A tryptophan sits among short helices, strands and loops, with acidic and nonpolar neighbours, on the target: an NlpC/P60 domain-containing protein from Gemmatimonadota. The binder is a nanobody of 113 residues.

Target sequence: MWGGTQDNGFDCSGLIQYAYGQHGIRLPRMSRDQAHAGAEVTPVADALRPGDILLFSARPGAGVTHVGLYVGELKFIHSSNRGVKLSRLDPADPEGAYWLDRWVGARRVIP

Starting nanobody: DVQLVESGGGLVQPGGSLRLSCAASESSYFRSIMAWYRQGPGEQRELVAVINSGDRTHYADSVKGRFTISRDNAKNMVYLLMSNLRPEDTAVYYCNRFGLPPWGQGTQVTVSS

This is the structural model for those sequences.
Amino acid sequence: MWGGTQDNGFDCSGLIQYAYGQHGIRLPRMSRDQAHAGAEVTPVADALRPGDILLFSARPGAGVTHVGLYVGELKFIHSSNRGVKLSRLDPADPEGAYWLDRWVGARRVIP
Amino acid sequence: DVQLVESGGGLVQPGGSLRLSCAASESSYFRSIMAWYRQGPGEQRELVAVINSGDRTHYADSVKGRFTISRDNAKNMVYLLMSNLRPEDTAVYYCNRFGLPPWGQGTQVTVSS
Repeated sequence: MWGGTQDNGFDCSGLIQYAYGQHGIRLPRMSRDQAHAGAEVTPVADALRPGDILLFSARPGAGVTHVGLYVGELKFIHSSNRGVKLSRLDPADPEGAYWLDRWVGARRVIP
Repeated sequence: DVQLVESGGGLVQPGGSLRLSCAASESSYFRSIMAWYRQGPGEQRELVAVINSGDRTHYADSVKGRFTISRDNAKNMVYLLMSNLRPEDTAVYYCNRFGLPPWGQGTQVTVSS
């Protein structure tokens, strides 16, 4: 079960919704709906800007199963089973390679 | 560790066509985002085309309508079909995941009369 209850933590799509809510932008609650928010961003590293929503898929054919918020410098924040975490899109980093293998798209809601 | 090998470049006249190929050592990499970049003489490497895991494509404005990125997951290949080639398309072409290092040797495309 992704995220579970929301008492003291955020799942990945809830984190995105909360962050954008702080800037007056309302986003859908579910990650699969966030996958269609805003404008499509070409999913390569040099096209990303801080605030872009990163879309991930756990396995081929699963659709979007996880989202993160790009914060610049090949870094993003997202929610894991252990809370909010900062991760990297760096292939030289083992965790970065894990997320790059699952990266399937990006969305930009703030032009 | 994935190795990406570009091929299919060559000398072609303006208006001509070429098909570039990209082979990978692991098939799982072709289910993700793949891109073609190019670097002309004295220029920075620039994005040409992207294909994502759902086969949605993106193109640089300079090549829209002339270039087509595609892949064949059964053959573990990504392609760039280039048509109506112009001298400004002269470059070394690279396939890559995400636009991040490391880069392969690329394949030279030269468009001249």

Every structure here, and every gain, loss or tie, is a computational estimate rather than a measurement. Numbering runs sequentially along each chain, not by an antibody scheme. All mutations are in the nanobody, and each mutant is made from and compared with the reference, the best design so far.

## Mutant 1

True or false: with arginine in place of Ser53, the nanobody is predicted to bind less well than the starting design. False; it is predicted to bind about as well, and the reference stands.

In CDR2, serine only grazes target Val104. Arginine lies against target Pro60, Arg102 and Val104 and hydrogen-bonds to the backbone of Asp101. The contacts do not explain why this brings no gain.

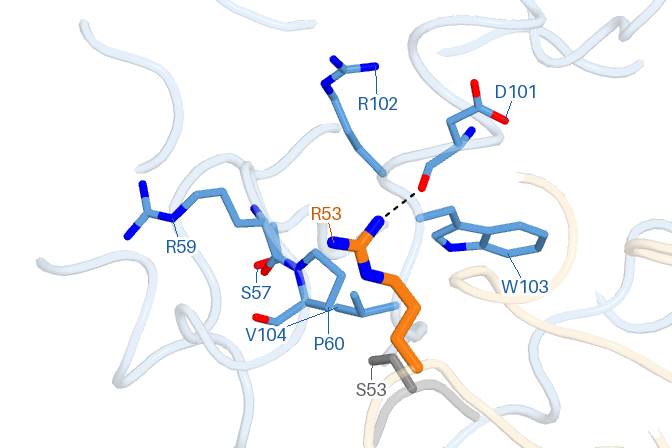
Arginine (new, orange) in place of Ser53 (old, gray), with target residues in blue, including Pro60, Asp101 and Arg102. The close-ups each come from a single predicted structure, whose polar contacts are dashed; the text counts only contacts that most of the models share.

## Mutant 2

Could leucine in place of Ile33 boost predicted binding? No, it likely reduces binding greatly.

Ile33, in CDR1, rests against target Pro43, Trp103 and Val104. With leucine, no reliable complex emerges. Both side chains are nonpolar and equal in size, so isoleucine's branching next to the backbone may be what suits this patch.

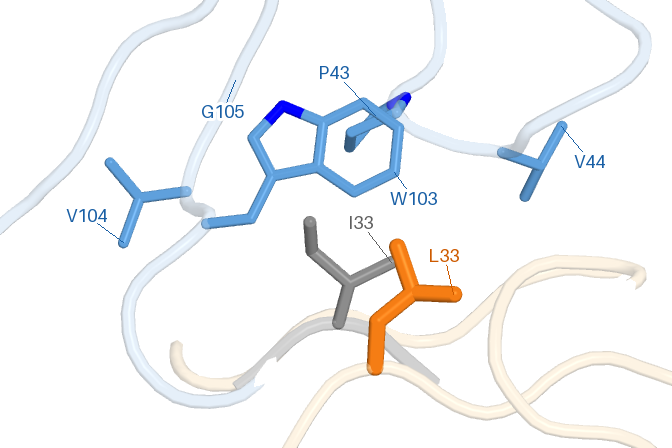
Leucine in place of Ile33, with target Pro43, Trp103 and Val104.

## Mutant 3

Is the mutant with leucine in place of Tyr29, leucine in place of Ile33 and valine in place of Leu100 expected to bind less well? Yes, far less well.

In the reference, Tyr29 of CDR1 brushes target Asp101, while Leu100 of CDR3 nestles among target Ala45, Leu74, Pro91 and Leu100. The mutant cannot be placed with confidence. Valine may be too short, but leucine at 33 could account for the loss alone.

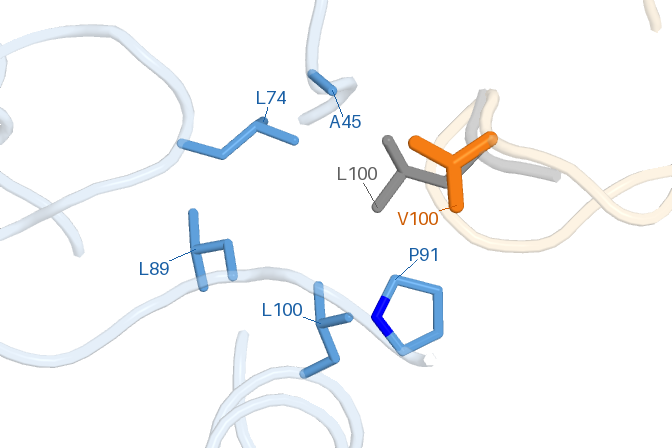
Valine in place of nanobody Leu100, laid onto the earlier pose, with target Ala45, Leu74 and Pro91.

## Mutant 4

Will methionine in place of Ile33 let the nanobody engage the target more strongly in the model? No, less strongly.

Isoleucine's contacts with target Pro43, Trp103 and Val104 give way to an uncertain pose. Methionine is flexible and unbranched, which again suggests that nonpolar character is not enough here.

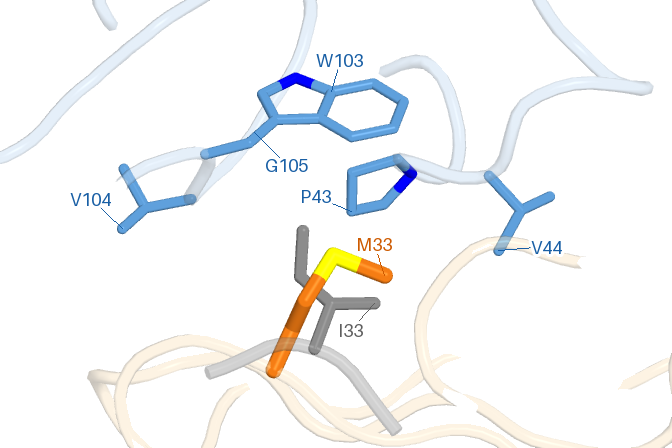
Methionine in place of Ile33, with target Pro43, Trp103 and Val104.

## Mutant 5

Do arginine in place of Ile33, isoleucine in place of Val50 and valine in place of Phe98 give better predicted affinity? No, much poorer affinity.

Val50 of CDR2 covers target Thr42, Pro43 and Val44. Phe98 of CDR3 touches target Leu100 and Trp103 and makes a backbone-to-backbone hydrogen bond with Ala45. The mutant has no dependable pose. A charge on the nonpolar patch facing position 33 is a plausible cause, though not an isolated one.

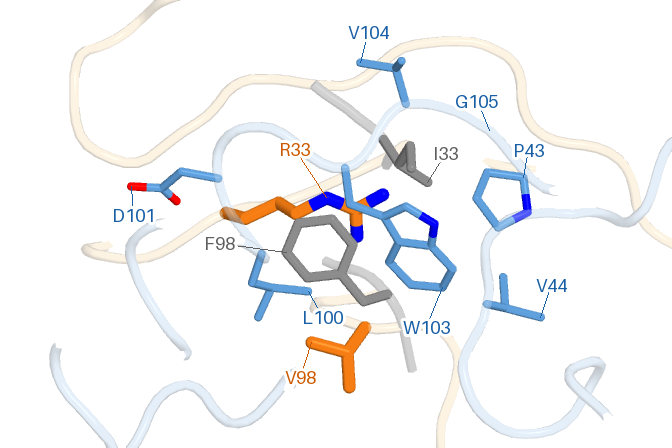
Valine in place of Phe98 and arginine in place of Ile33, with target Pro43, Leu100 and Trp103.

## Mutant 6

True or false: with methionine in place of Asn52, phenylalanine in place of His58 and leucine in place of Phe98, predicted binding falls. True, and by a wide margin.

In the reference's CDR2, Asn52 skims the target, while His58 hydrogen-bonds to target Glu40 and leans on Thr42 and Pro43. Phenylalanine cannot make that bond, but with three mutations and no trustworthy pose, the cause stays open.

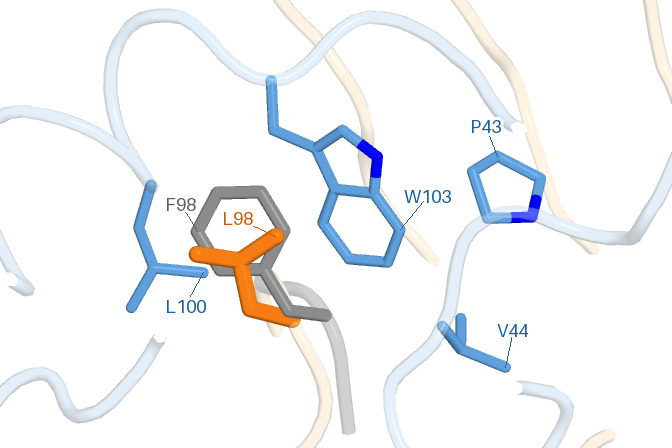
Leucine in place of Phe98, laid onto the earlier pose, with target Leu100 and Trp103.

## Mutant 7

Could arginine in place of Ser53, asparagine in place of Gly54 and tyrosine in place of His58 boost predicted binding? Yes, they likely boost it greatly, and this mutant becomes the reference.

Arg53 runs along target Arg59, Pro60 and Arg102, hydrogen-bonding to Ser57 and the backbones of Ala58 and Asp101. Where glycine had no steady partner, Asn54 bonds to the backbone of target Gly61. Tyr58 keeps histidine's contacts, including the bond to target Glu40, while Ile33 loses target Val104. Arginine alone was neutral, so the gain presumably needs Asn54, Tyr58 or both.

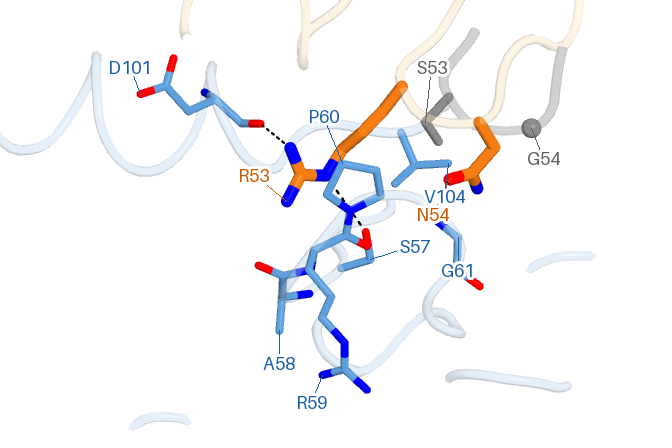
Arginine in place of Ser53 and asparagine in place of Gly54, with target Ser57, Pro60, Gly61 and Asp101.

## Mutant 8

Is the mutant with isoleucine in place of Tyr58, tyrosine in place of Arg97 and alanine in place of Gly99 expected to bind less well than the new reference? Yes, far less well.

No convincing complex forms. Isoleucine cannot hydrogen-bond to target Glu40, and tyrosine cannot replace the salt bridge from CDR3's Arg97 to target Asp101. Alanine adds bulk where Gly99 grazes target Val44. Any of these could contribute.

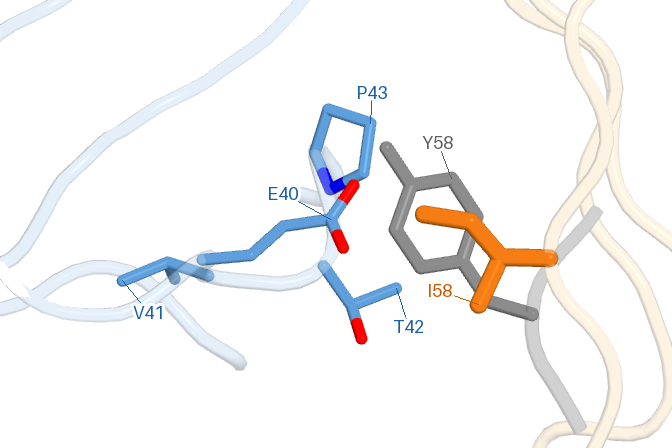
Isoleucine in place of Tyr58, with target Glu40, Thr42 and Pro43.

## Mutant 9

Will threonine in place of Ser28, threonine in place of Asn52 and aspartate in place of Phe98 strengthen modelled binding? No, it stays about level, and the reference is kept.

Position 28, in CDR1, has no steady partner either way. Thr52 gives up the bond that Asn52 now makes to the backbone of target Val104. Asp98 loses target Trp103 but keeps the backbone bond to Ala45, suggesting that the main chain matters more here than the ring.

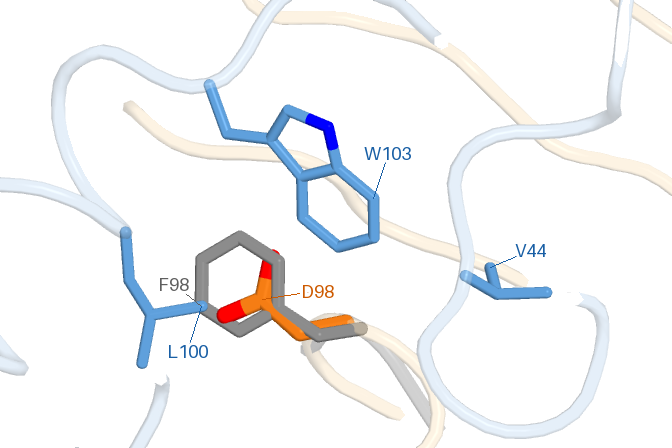
Aspartate in place of Phe98, with target Val44, Leu100 and Trp103.

## Mutant 10

Do serine in place of Ala35, lysine in place of Tyr58 and valine in place of Phe98 give better predicted affinity? No, about equal affinity, so none is kept.

Ser35, in CDR1, loses a faint contact with target Val44. Lys58 leaves target Glu40 and Pro43 but hydrogen-bonds to Thr42, perhaps compensating. Val98 retains target Trp103 and the backbone bond to Ala45.

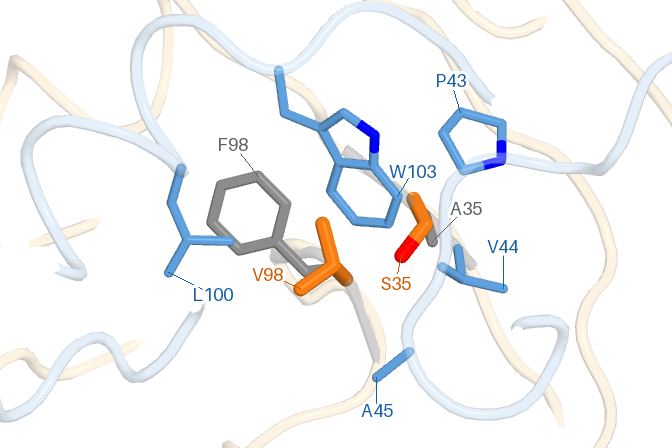
Valine in place of Phe98 and serine in place of Ala35, with target Val44, Ala45 and Trp103.

## Mutant 11

True or false: with tyrosine in place of Arg31, tyrosine in place of Asn52 and methionine in place of Arg53, predicted binding weakens. True, it weakens sharply.

Tyr31, in CDR1, loses arginine's light contact with target Pro60 and Asp101. Tyr52 presses against target Pro43 and Val104, and Met53 against Arg59, Pro60 and Val104, but neither keeps its predecessor's hydrogen bonds. Asn54 also lets go of target Gly61, and Tyr58 of target Glu40. Bulk at 52 may displace CDR2, though no mutant tests it alone.

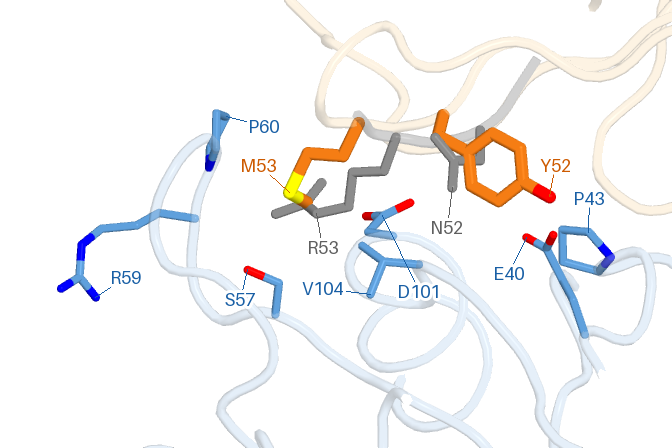
Methionine in place of Arg53 and tyrosine in place of Asn52, with target Pro43, Arg59, Pro60 and Val104.

## Mutant 12

Could lysine in place of Arg31, aspartate in place of Asn52 and tyrosine in place of Phe98 boost predicted binding? No, it likely stays level, and the reference stands.

Lys31 finds no steady partner, and Asp52 drops the bond to target Val104. Tyr98 keeps the bond to target Ala45 and adds others to Asp101 and the backbone of Leu100, while Arg53 loses those to target Ser57 and Ala58. Gains and losses may cancel.

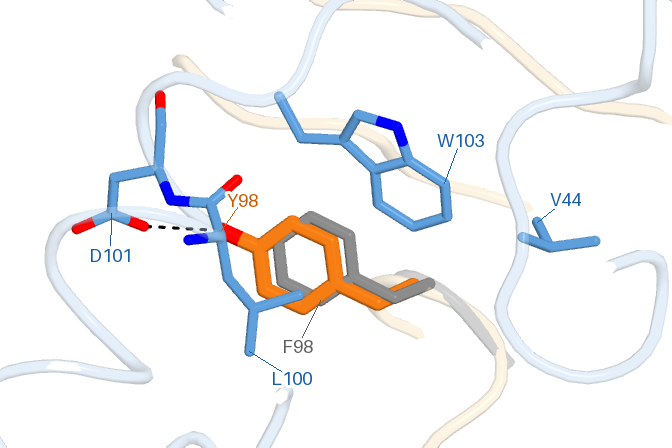
Tyrosine in place of Phe98, with target Leu100, Asp101 and Trp103.

## Mutant 13

With the remodelled CDR2 present, is the mutant with leucine in place of Ile33 expected to bind less well? Yes, less well.

Leucine keeps target Pro43 but loses Trp103, supporting the idea that isoleucine's shape matters. Nearby, Val50 slips off target Pro43, and Arg53 comes close to the like charge of target Arg102.

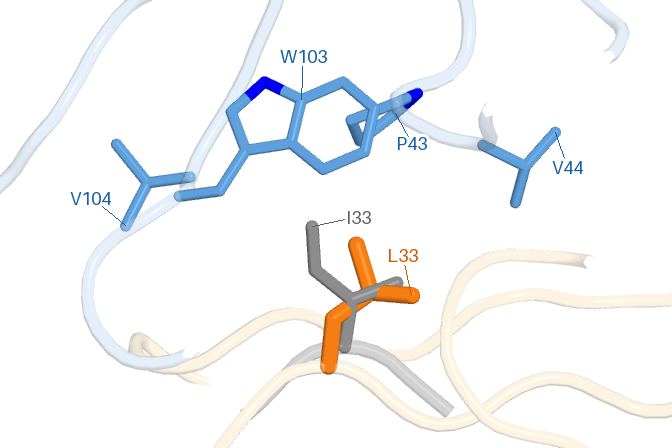
Leucine in place of Ile33, with target Pro43, Val44 and Trp103.

## Mutant 14

Will alanine in place of Phe98 let the nanobody engage the target more strongly in the model? Yes, more strongly, and it becomes the reference.

Alanine keeps the backbone bond to target Ala45 and still touches Trp103. It gives up target Leu100, which Arg97 now contacts. Removing the ring may let CDR3 settle more comfortably, although the contacts only partly explain the gain.

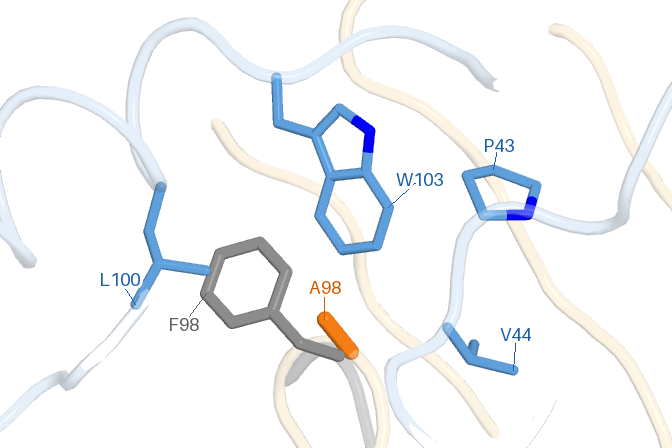
Alanine in place of Phe98, with target Leu100 and Trp103.

## Mutant 15

Does leucine in place of Gly99 give better predicted affinity? No, poorer affinity.

Glycine skims target Val44, Ala45 and Asp46. Leucine pushes against Val44 and Asp46, and the nanobody's framework Tyr37 loses its hydrogen bond to Asp46. A nonpolar side chain probably crowds this acidic group away from its partner.

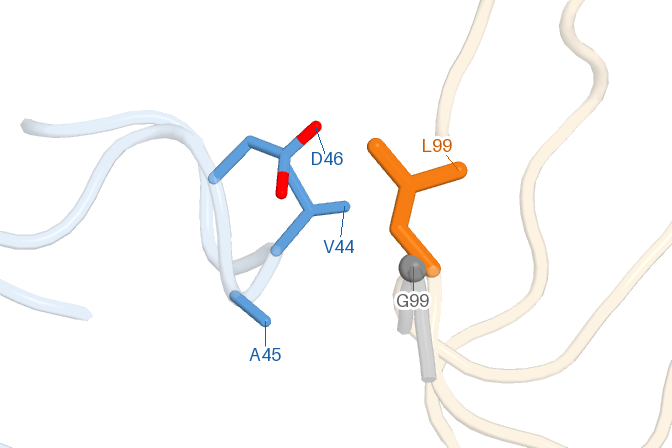
Leucine in place of Gly99, with target Val44, Ala45 and Asp46.

## Mutant 16

True or false: with serine in place of Arg53, the nanobody is predicted to bind less well. False; predicted binding is about the same, and arginine stays.

Arginine bonds to the backbones of target Ser57 and Asp101 and lies against Arg59, Pro60, Arg102 and Val104, whereas serine merely brushes Trp103 and Val104. As in the first mutant, these extensive contacts seem to add little.

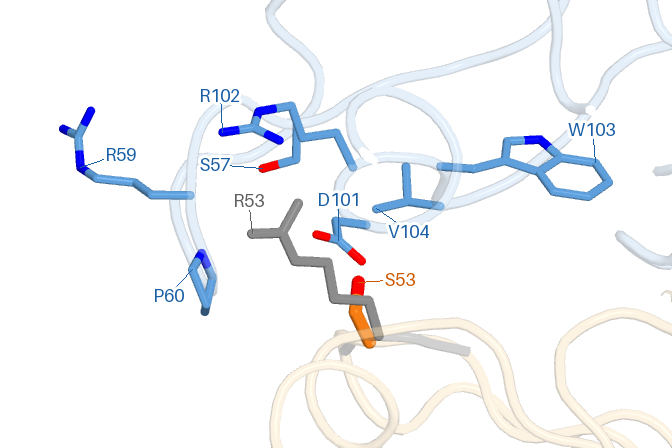
Serine in place of Arg53, with target Pro60, Asp101, Trp103 and Val104.

## What the target wants

The best design is mutant 14, carrying Arg53, Asn54, Tyr58 and Ala98. It is predicted to bind far better than the start, with a confidently modelled interface.

Final sequence: DVQLVESGGGLVQPGGSLRLSCAASESSYFRSIMAWYRQGPGEQRELVAVINRNDRTYYADSVKGRFTISRDNAKNMVYLLMSNLRPEDTAVYYCNRAGLPPWGQGTQVTVSS

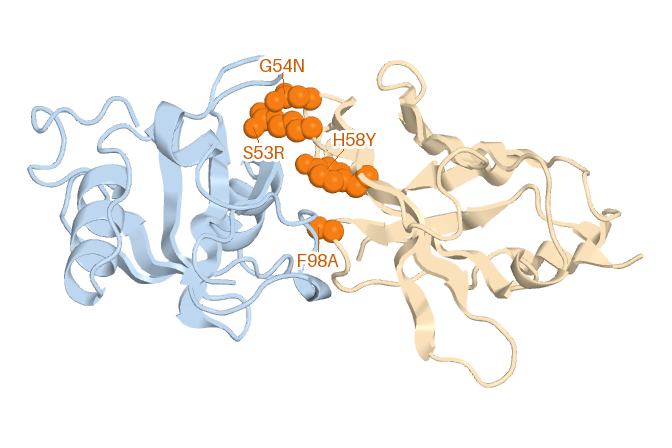
The whole final complex, with the target pale blue, the nanobody pale orange and side chains that differ from the start as orange spheres.

The predictions favor a nonpolar centre, with isoleucine at nanobody position 33 against target Pro43 and Trp103. Nanobody Leu47 and Val50 cover target Val44, and nanobody Leu100 sits among target Ala45, Leu74, Pro91 and Leu100. Position 98 holds target Ala45 through its backbone and accepts varied side chains, with alanine faring best.

Around this centre they favor polar partners: Asn54 for the backbone of target Gly61, Tyr58 and Arg56 for target Glu40, Arg97 for target Asp101 and Tyr37 for target Asp46. The contributions of Asn54 and Tyr58 remain unseparated, and position 53 takes serine or arginine about equally.

The predictions argue against replacing Ile33, even with leucine, and against bulk at Gly99. Large side chains at 52 and loss of the Arg97 salt bridge also look risky, though both appear only alongside other mutations.